A binder at this site on a Virgibacillus DUF1811 family protein has to cover hydrophobic side chains while also satisfying the charges and backbone groups scattered among them. The surface combines helices, strands and loops, and the binder is a nanobody. Every binding verdict here rests on a prediction for the interface: structures and outcomes are computed, not measured.

Target sequence: MAHPYKRYSIEQLQAEEELLREKLQKAEALGQRNYIAVHRRKIEIVRSYMLDASAFRPGDMRELKEDHEHYFKIDEVSGVVAWGHRIHKGNHETSGEREAVLLDLLGEKSK

Starting nanobody: QVQLVESGGGLVQAGGSLRLSCAASGFTGDIVSMAWYRQAPGKEREWVAAIEVFTGSTRYADSVKGRFTISRDNAKNTVYLQMNSLKPEDTAVYYCNVLENIDRGLVRPYWGQGTQVTVSA

Co-folded model of the target and the binder:
């Protein structure tokens, strides 16, 4: 039998996030910029695994946590990554090339 | 510099086996997933298999389930695709794909140059 590849429970993910946030807080207090970046990235990944990926569907127009000028229009979800394009809120133009983002970067659905 | 080096392609008769390798180096962020895609002549590039680095979870396209196995060597940061029971329709250029989380949920995709797999009847 193959080893179970989804062995992390929500409780284990929450515990991992708490540990990483403690490490992040310590790194921030010590001004350790490299460790801040490392812990923050790991938190984003852990939080993405805590989300229900099936709630993110092709065609969704989603808010972006770090870009208030665009929606993200999903065209594919693979694991904890959404593929798609940014759509400018003001003029509805599709910007740039196809992008990939962690689900943690995405906010609420538009409409 | 990020580098993806694919190897293991070649010519094989139907029913045979090949093992593809993709050695990944030069990443400064966290690798989220490693995957294989393929593109046959006159067709669009299609996803074949993926492994999620954090969980170890594997996923496969229906067309390869039970025949192909994706695995990863943590020590070498290398992903493999073991291809068994090969069919002529598996003939394609196979591409390694790596997704890197670089900052604030932005994911950067990287692609290898491709390795040819040809399966003869």

Numbering is sequential along each chain, without an antibody scheme. In the starting design, which is the first running best, CDR1 residue D30 pairs with target R41 and K42. In CDR2, F54 sits against target Y8, L13, I45, V46 and Y49, while CDR3 runs along the target strand from A100 to L102.

## Variant 1: S57->L

S57->L in CDR2 leaves predicted binding essentially unchanged. The serine rests against target loop residue Y5, whereas the leucine only grazes it, so the larger hydrophobic side chain finds no extra packing. S57 stays.

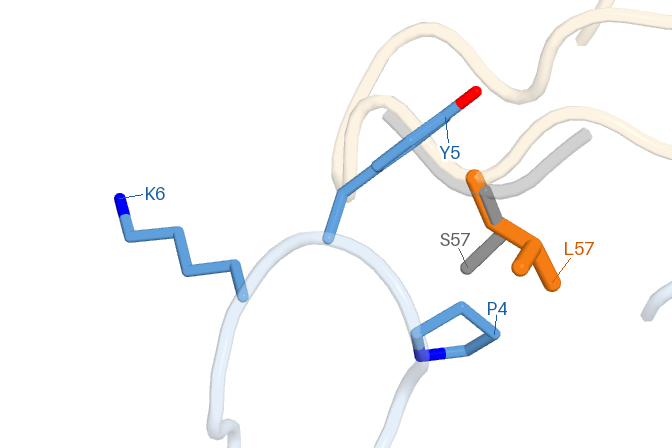
S57->L beside target P4, Y5 and K6, with the old side chain gray, the new one orange and target residues blue. Only one of the repeated predictions is pictured each time, with dashes for its possible hydrogen bonds; the discussion ignores those that don't recur across predictions.

## Variant 2: R104->G

With R104->G in CDR3, predicted affinity decreases. The arginine forms a salt bridge with target E66, and its backbone hydrogen-bonds to target E44. Glycine keeps neither, and the nanobody adopts a different pose in which this position brushes target E16. Lost charge pairing and a more flexible loop could both contribute. The arginine is retained.

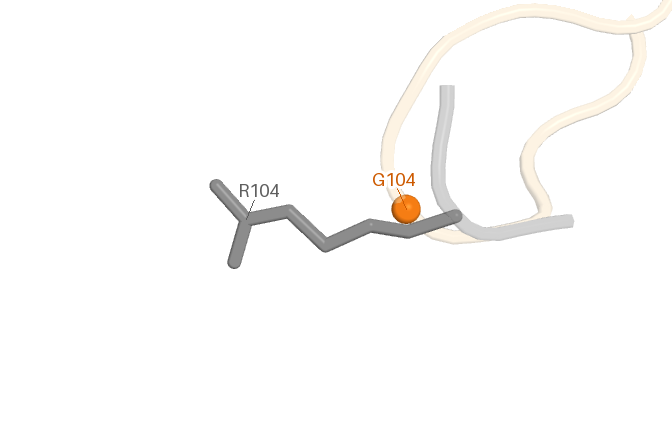
R104->G, with the old binder laid onto the new pose and no target residue near enough to draw.

## Variant 3: L106->A

L106->A in CDR3 brings a large predicted loss and is dropped. The leucine makes only light contact with target R86, A100, V101 and L105, and alanine has no stable partner. The pose shifts, breaking the hydrogen bonds from binder T28 to target R41 and from binder E52 to target Y49, and separating binder F54 from target L13. The leucine's own contacts seem too slight to explain this, so it may help hold CDR3 in shape.

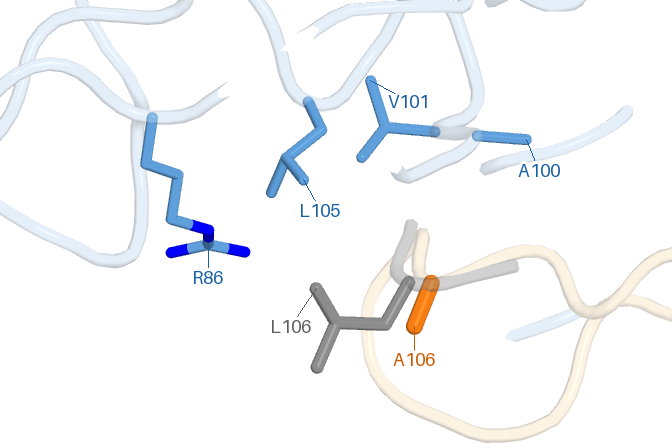
L106->A with target R86, A100, V101 and L105.

## Variant 4: T55->S + S57->E

The CDR2 pair T55->S + S57->E has a roughly neutral predicted effect. Serine preserves the threonine's contact with target Y49, while glutamate trades packing against target Y5 for a salt bridge with target R7. The new ion pair may only repay the lost packing and the cost of taking charges out of water. Neither replacement is kept.

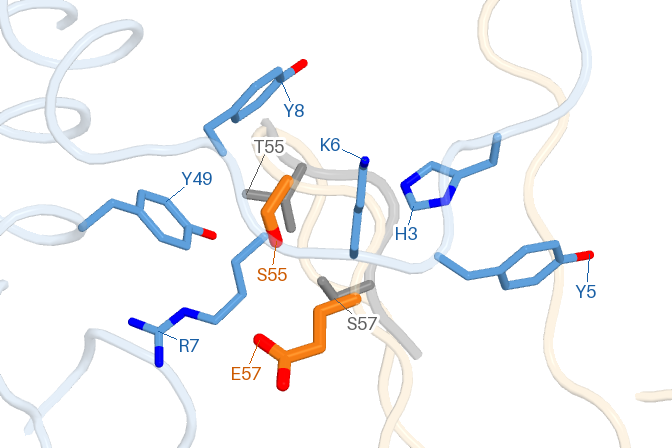
T55->S + S57->E among target residues including Y5, R7, Y8 and Y49.

## Variant 5: G29->E + G105->H

Combining G29->E + G105->H, in CDR1 and CDR3, sharply reduces predicted binding. No reliable pose emerges, so only the old contacts offer clues. Binder G29 hardly reaches target R41, but G105 uses its backbone to hydrogen-bond with target E44 and the backbone of target L102. A histidine could crowd that close approach, although the replacements are not tested separately. Both glycines stay.

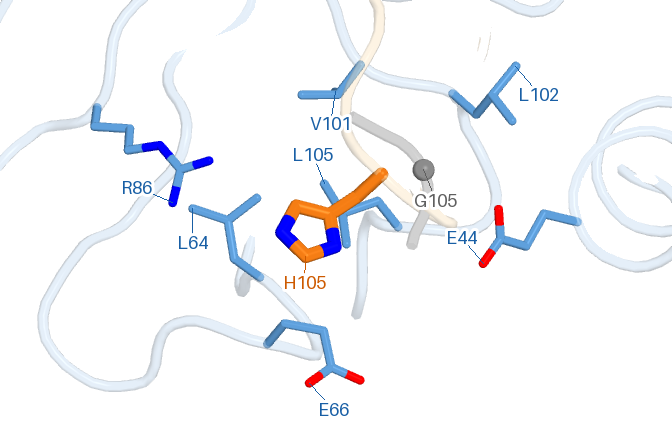
G105->H laid onto the earlier pose, with target residues including E44, E66 and L102.

## Variant 6: G56->T + N101->V

G56->T + N101->V, in CDR2 and CDR3, gives a predicted gain and becomes the running best. Binder N101 hydrogen-bonds to target E44 and the backbone of target R41, and lies against target L102. Valine gives up those bonds and packs against target R41, I45 and L102. Position 56 goes from no stable contact to a faint one with target Y5.

Elsewhere, binder V32 switches from target L102 to I45, binder F54 leaves target I45, and binder T28 loses its bond to target R41. A nonpolar side chain plausibly suits the I45 and L102 patch better than an amide, but the threonine may share the credit.

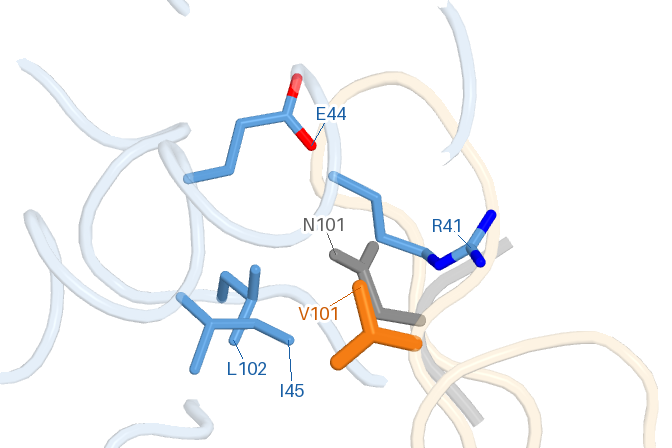
N101->V with target R41, E44, I45 and L102.

## Variant 7: V107->L

The predicted effect of V107->L in CDR3 is strongly negative, and valine stays. Both side chains contact target V81, A100, V101 and L102, and the backbone hydrogen bond to target A100 persists. Binder V32 loses target I45, while binder Y37, E52 and L99 gain contacts with target E76, G79 and A100, respectively. These contacts do not explain the loss. One possibility is that beta-branched valine better supports an extended backbone beside the target strand.

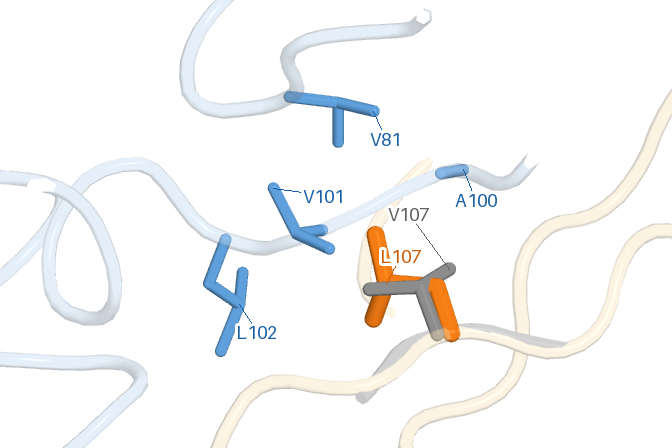
V107->L against target V81, A100, V101 and L102.

## Variant 8: T28->V

Predicted affinity holds about level with T28->V in CDR1. Either residue only skims target R41, suggesting that the threonine hydroxyl contributes little in the running best. A contact appears between binder T55 and target Y8, but the replacement is not carried forward.

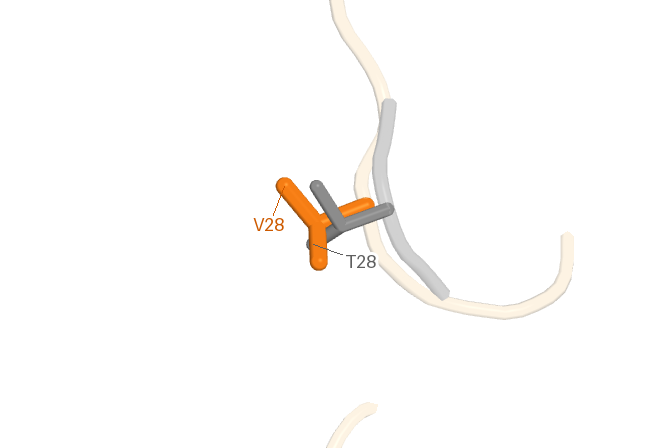
T28->V, with no target residue close enough to draw.

## Variant 9: E52->F + G105->L

E52->F + G105->L, in CDR2 and CDR3, underperforms heavily in silico and is discarded. The complex cannot be placed with confidence. Phenylalanine cannot reproduce the glutamate's hydrogen bond to target Y49, and leucine adds bulk where the binder backbone meets target E44 and L102. Either could be responsible, though the parallel with variant 5 suggests little room at binder position 105.

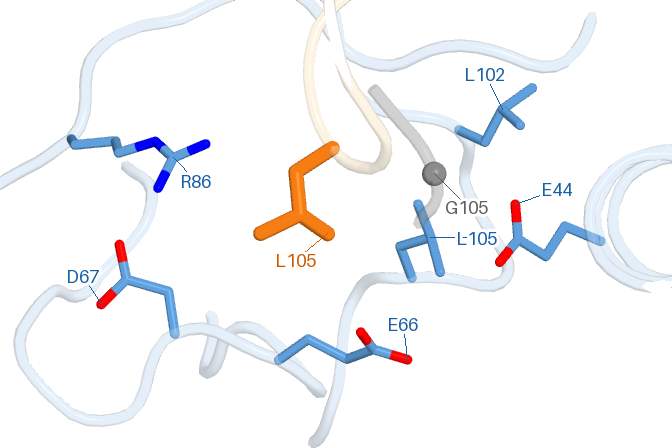
G105->L with target residues including E44, E66, R86 and L102.

## Variant 10: V32->L

Predicted binding is improved by V32->L in CDR1, which joins the running best. Valine contacts target helix residue I45, whereas leucine reaches V80 in a target loop. Binder L99 loses its contact with target V81. As the only replacement, leucine accounts for the gain, probably because its extra length suits this hydrophobic surface.

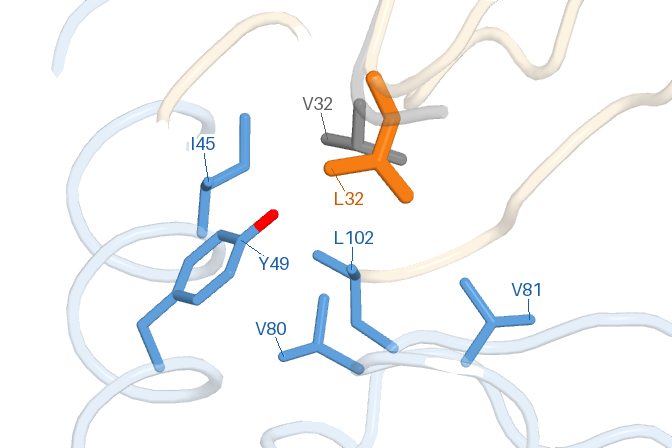
V32->L with target I45, Y49, V80, V81 and L102.

## Variant 11: T56->R + V101->W

A large predicted loss follows T56->R + V101->W, and neither is kept. The variant has no dependable pose. In the running best, T56 lacks a stable target partner, while binder V101 nestles against target R41, I45 and L102. Tryptophan is plausibly too large for that space, although an arginine near the target's basic K6 and R7 could also be unfavorable.

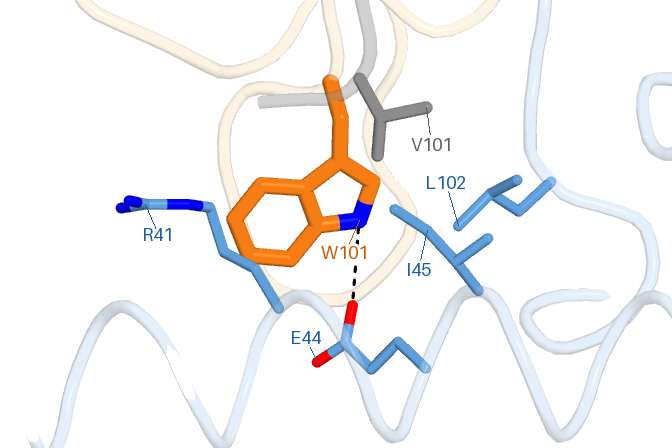
V101->W with target R41, E44, I45 and L102.

## Variant 12: T55->Q + V107->L

T55->Q + V107->L leaves predicted binding about the same, so the running best stands. Glutamine retains the contact with target Y49 and adds both packing and a hydrogen bond to the backbone at target Y8. Leucine again reproduces the contacts of binder V107.

Binder L32 gains target I45 and L102, and binder R59 gains target G79. However, binder D30 loses target K42 and I45, and binder V101 loses target L102. Given variant 7, a helpful glutamine may be offsetting a harmful leucine.

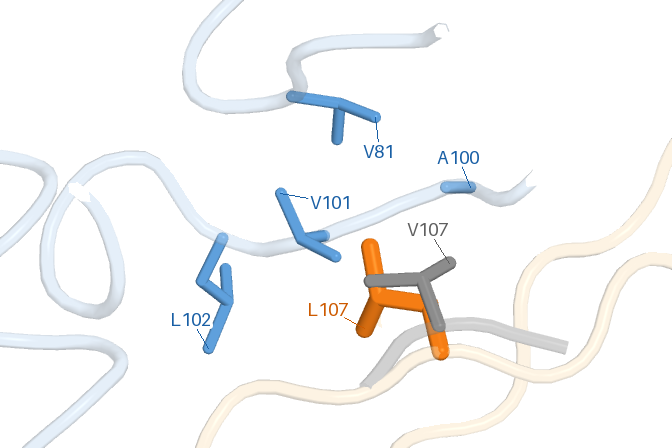
V107->L beside target V81, A100, V101 and L102.

## Variant 13: G29->L + T55->Q

With G29->L + T55->Q, predicted affinity increases, and both enter the running best. Like glycine, L29 only brushes target R41. Where T55 contacts just target Y49, Q55 lies against target K6, Y8 and Y49. Its side chain hydrogen-bonds to the backbone of target R7 and Y8, and its own backbone pairs with that of R7.

Binder L32 also adds target I45 and L102, and binder L99 recovers target V81. The long amide engaging the target loop is the likelier source of the gain, but no variant isolates it.

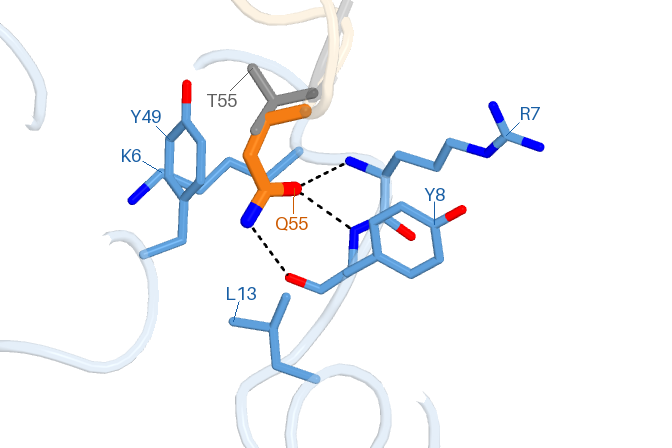
T55->Q with target K6, R7, Y8, L13 and Y49.

## Variant 14: L32->Y + Q55->N

Predicted binding is greatly reduced by L32->Y + Q55->N, and the pair is dropped. The nanobody takes a different pose. Tyrosine meets target R41 in place of I45, V80 and L102, and asparagine holds no lasting target contact. The ring may be too bulky for the leucine's site, and the shorter amide may fail to reach the loop backbone, but their effects cannot be separated.

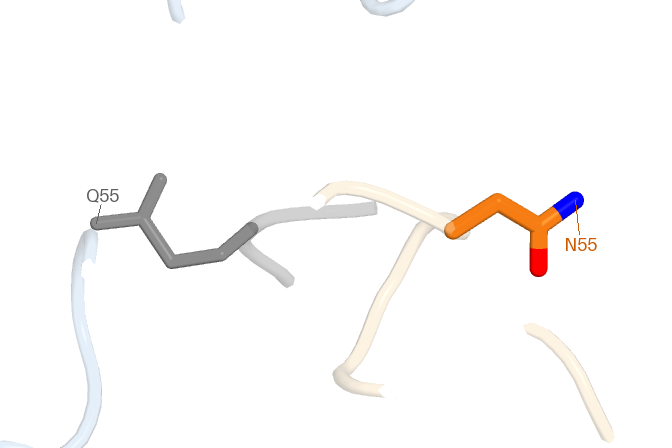
Q55->N, with the old binder laid onto the new pose and no target residue within drawing range.

## Variant 15: R59->W + P109->T

R59->W + P109->T, in CDR2 and CDR3, has a strongly negative predicted effect, and no trustworthy pose results. In the running best, R59 hydrogen-bonds to target S78 and P109 rests on target W83. Tryptophan may disrupt the polar contact, while threonine removes a ring that both restrains the backbone and suits an aromatic partner. The cause is unresolved, and neither is kept.

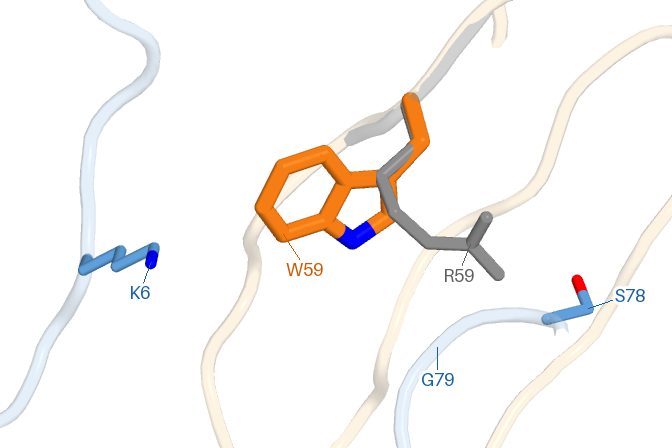
R59->W laid onto the earlier pose, near target K6, S78 and G79.

## Variant 16: R59->H + I102->D

Predicted affinity decreases steeply with R59->H + I102->D, which is also set aside. Again the pose is uncertain. Histidine may be too short to maintain the bond to target S78. Binder I102, in CDR3, only lightly contacts target R41 and E44, but aspartate could repel E44 or disturb the loop. Both variants at position 59 carry a second replacement, so the need for arginine remains an inference.

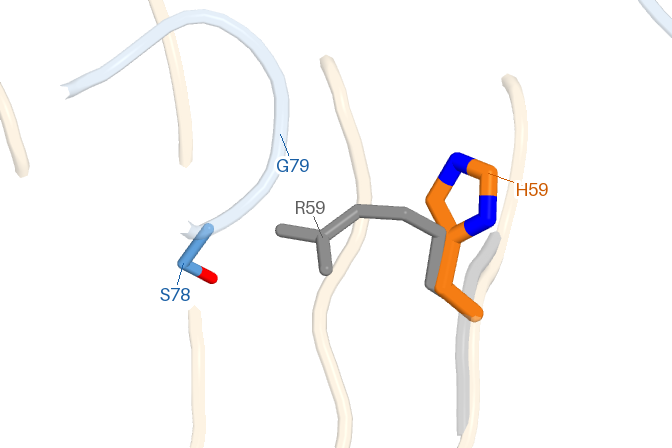
R59->H laid onto the earlier pose, beside target S78 and G79.

## Variant 17: Q55->W

Q55->W underperforms the running best by a wide margin in silico. Tryptophan lies against target R7, Y8 and Y49 but loses the contact with target K6 and all of the glutamine's hydrogen bonds to the loop. This suggests that aromatic bulk cannot substitute for a well-placed amide here. Glutamine stays.

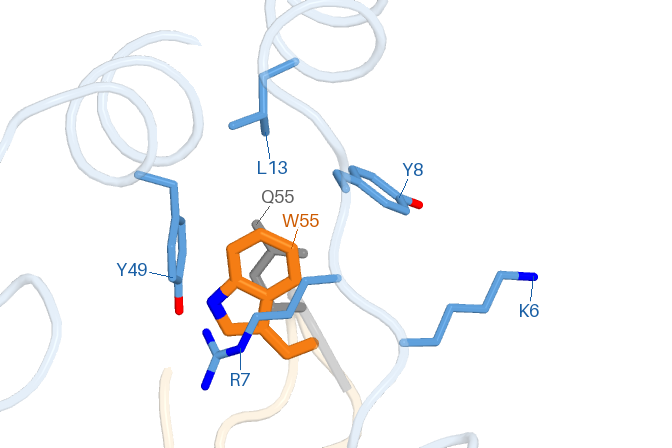
Q55->W with target K6, R7, Y8, L13 and Y49.

## The resulting design

The overall best is variant 13, carrying G29->L + V32->L + T55->Q + G56->T + N101->V. Its predicted binding is greatly improved over the start, and its interface is modelled with confidence.

Final sequence: QVQLVESGGGLVQAGGSLRLSCAASGFTLDILSMAWYRQAPGKEREWVAAIEVFQTSTRYADSVKGRFTISRDNAKNTVYLQMNSLKPEDTAVYYCNVLEVIDRGLVRPYWGQGTQVTVSA

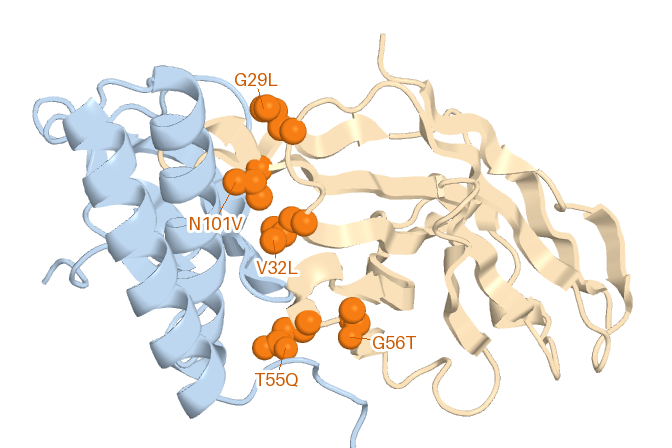
The final complex, with the target pale blue, the binder pale orange and side chains that differ from the start as orange spheres.

## What this target wants

The predictions favor medium-sized aliphatic side chains over target I45, V80 and L102: leucine at binder position 32 and, less certainly, valine at 101. Binder F54 supplies aromatic packing nearby, and glutamine at 55 appears well suited to the backbone of target R7 and Y8. Along the target strands, the favored CDR3 keeps G105 and V107 for backbone pairing, L106 probably for loop shape, and L99 and P109 against target W83.

Polar contacts complete the modelled interface. Binder R104 pairs with target E66, D30 with target R41 and K42, and D103 with target R41, while binder E52 and R59 hydrogen-bond to target Y49 and S78. Of these, only R104 is tested alone.

Single replacements argue against tryptophan at binder position 55, glycine at 104, alanine at 106 and leucine at 107. Paired replacements more tentatively warn against aromatic rings at 32, 59 or 101 and bulk at 105. Overall, the predictions favor filling the hydrophobic surface modestly while preserving the hydrogen bonds to the target's backbone.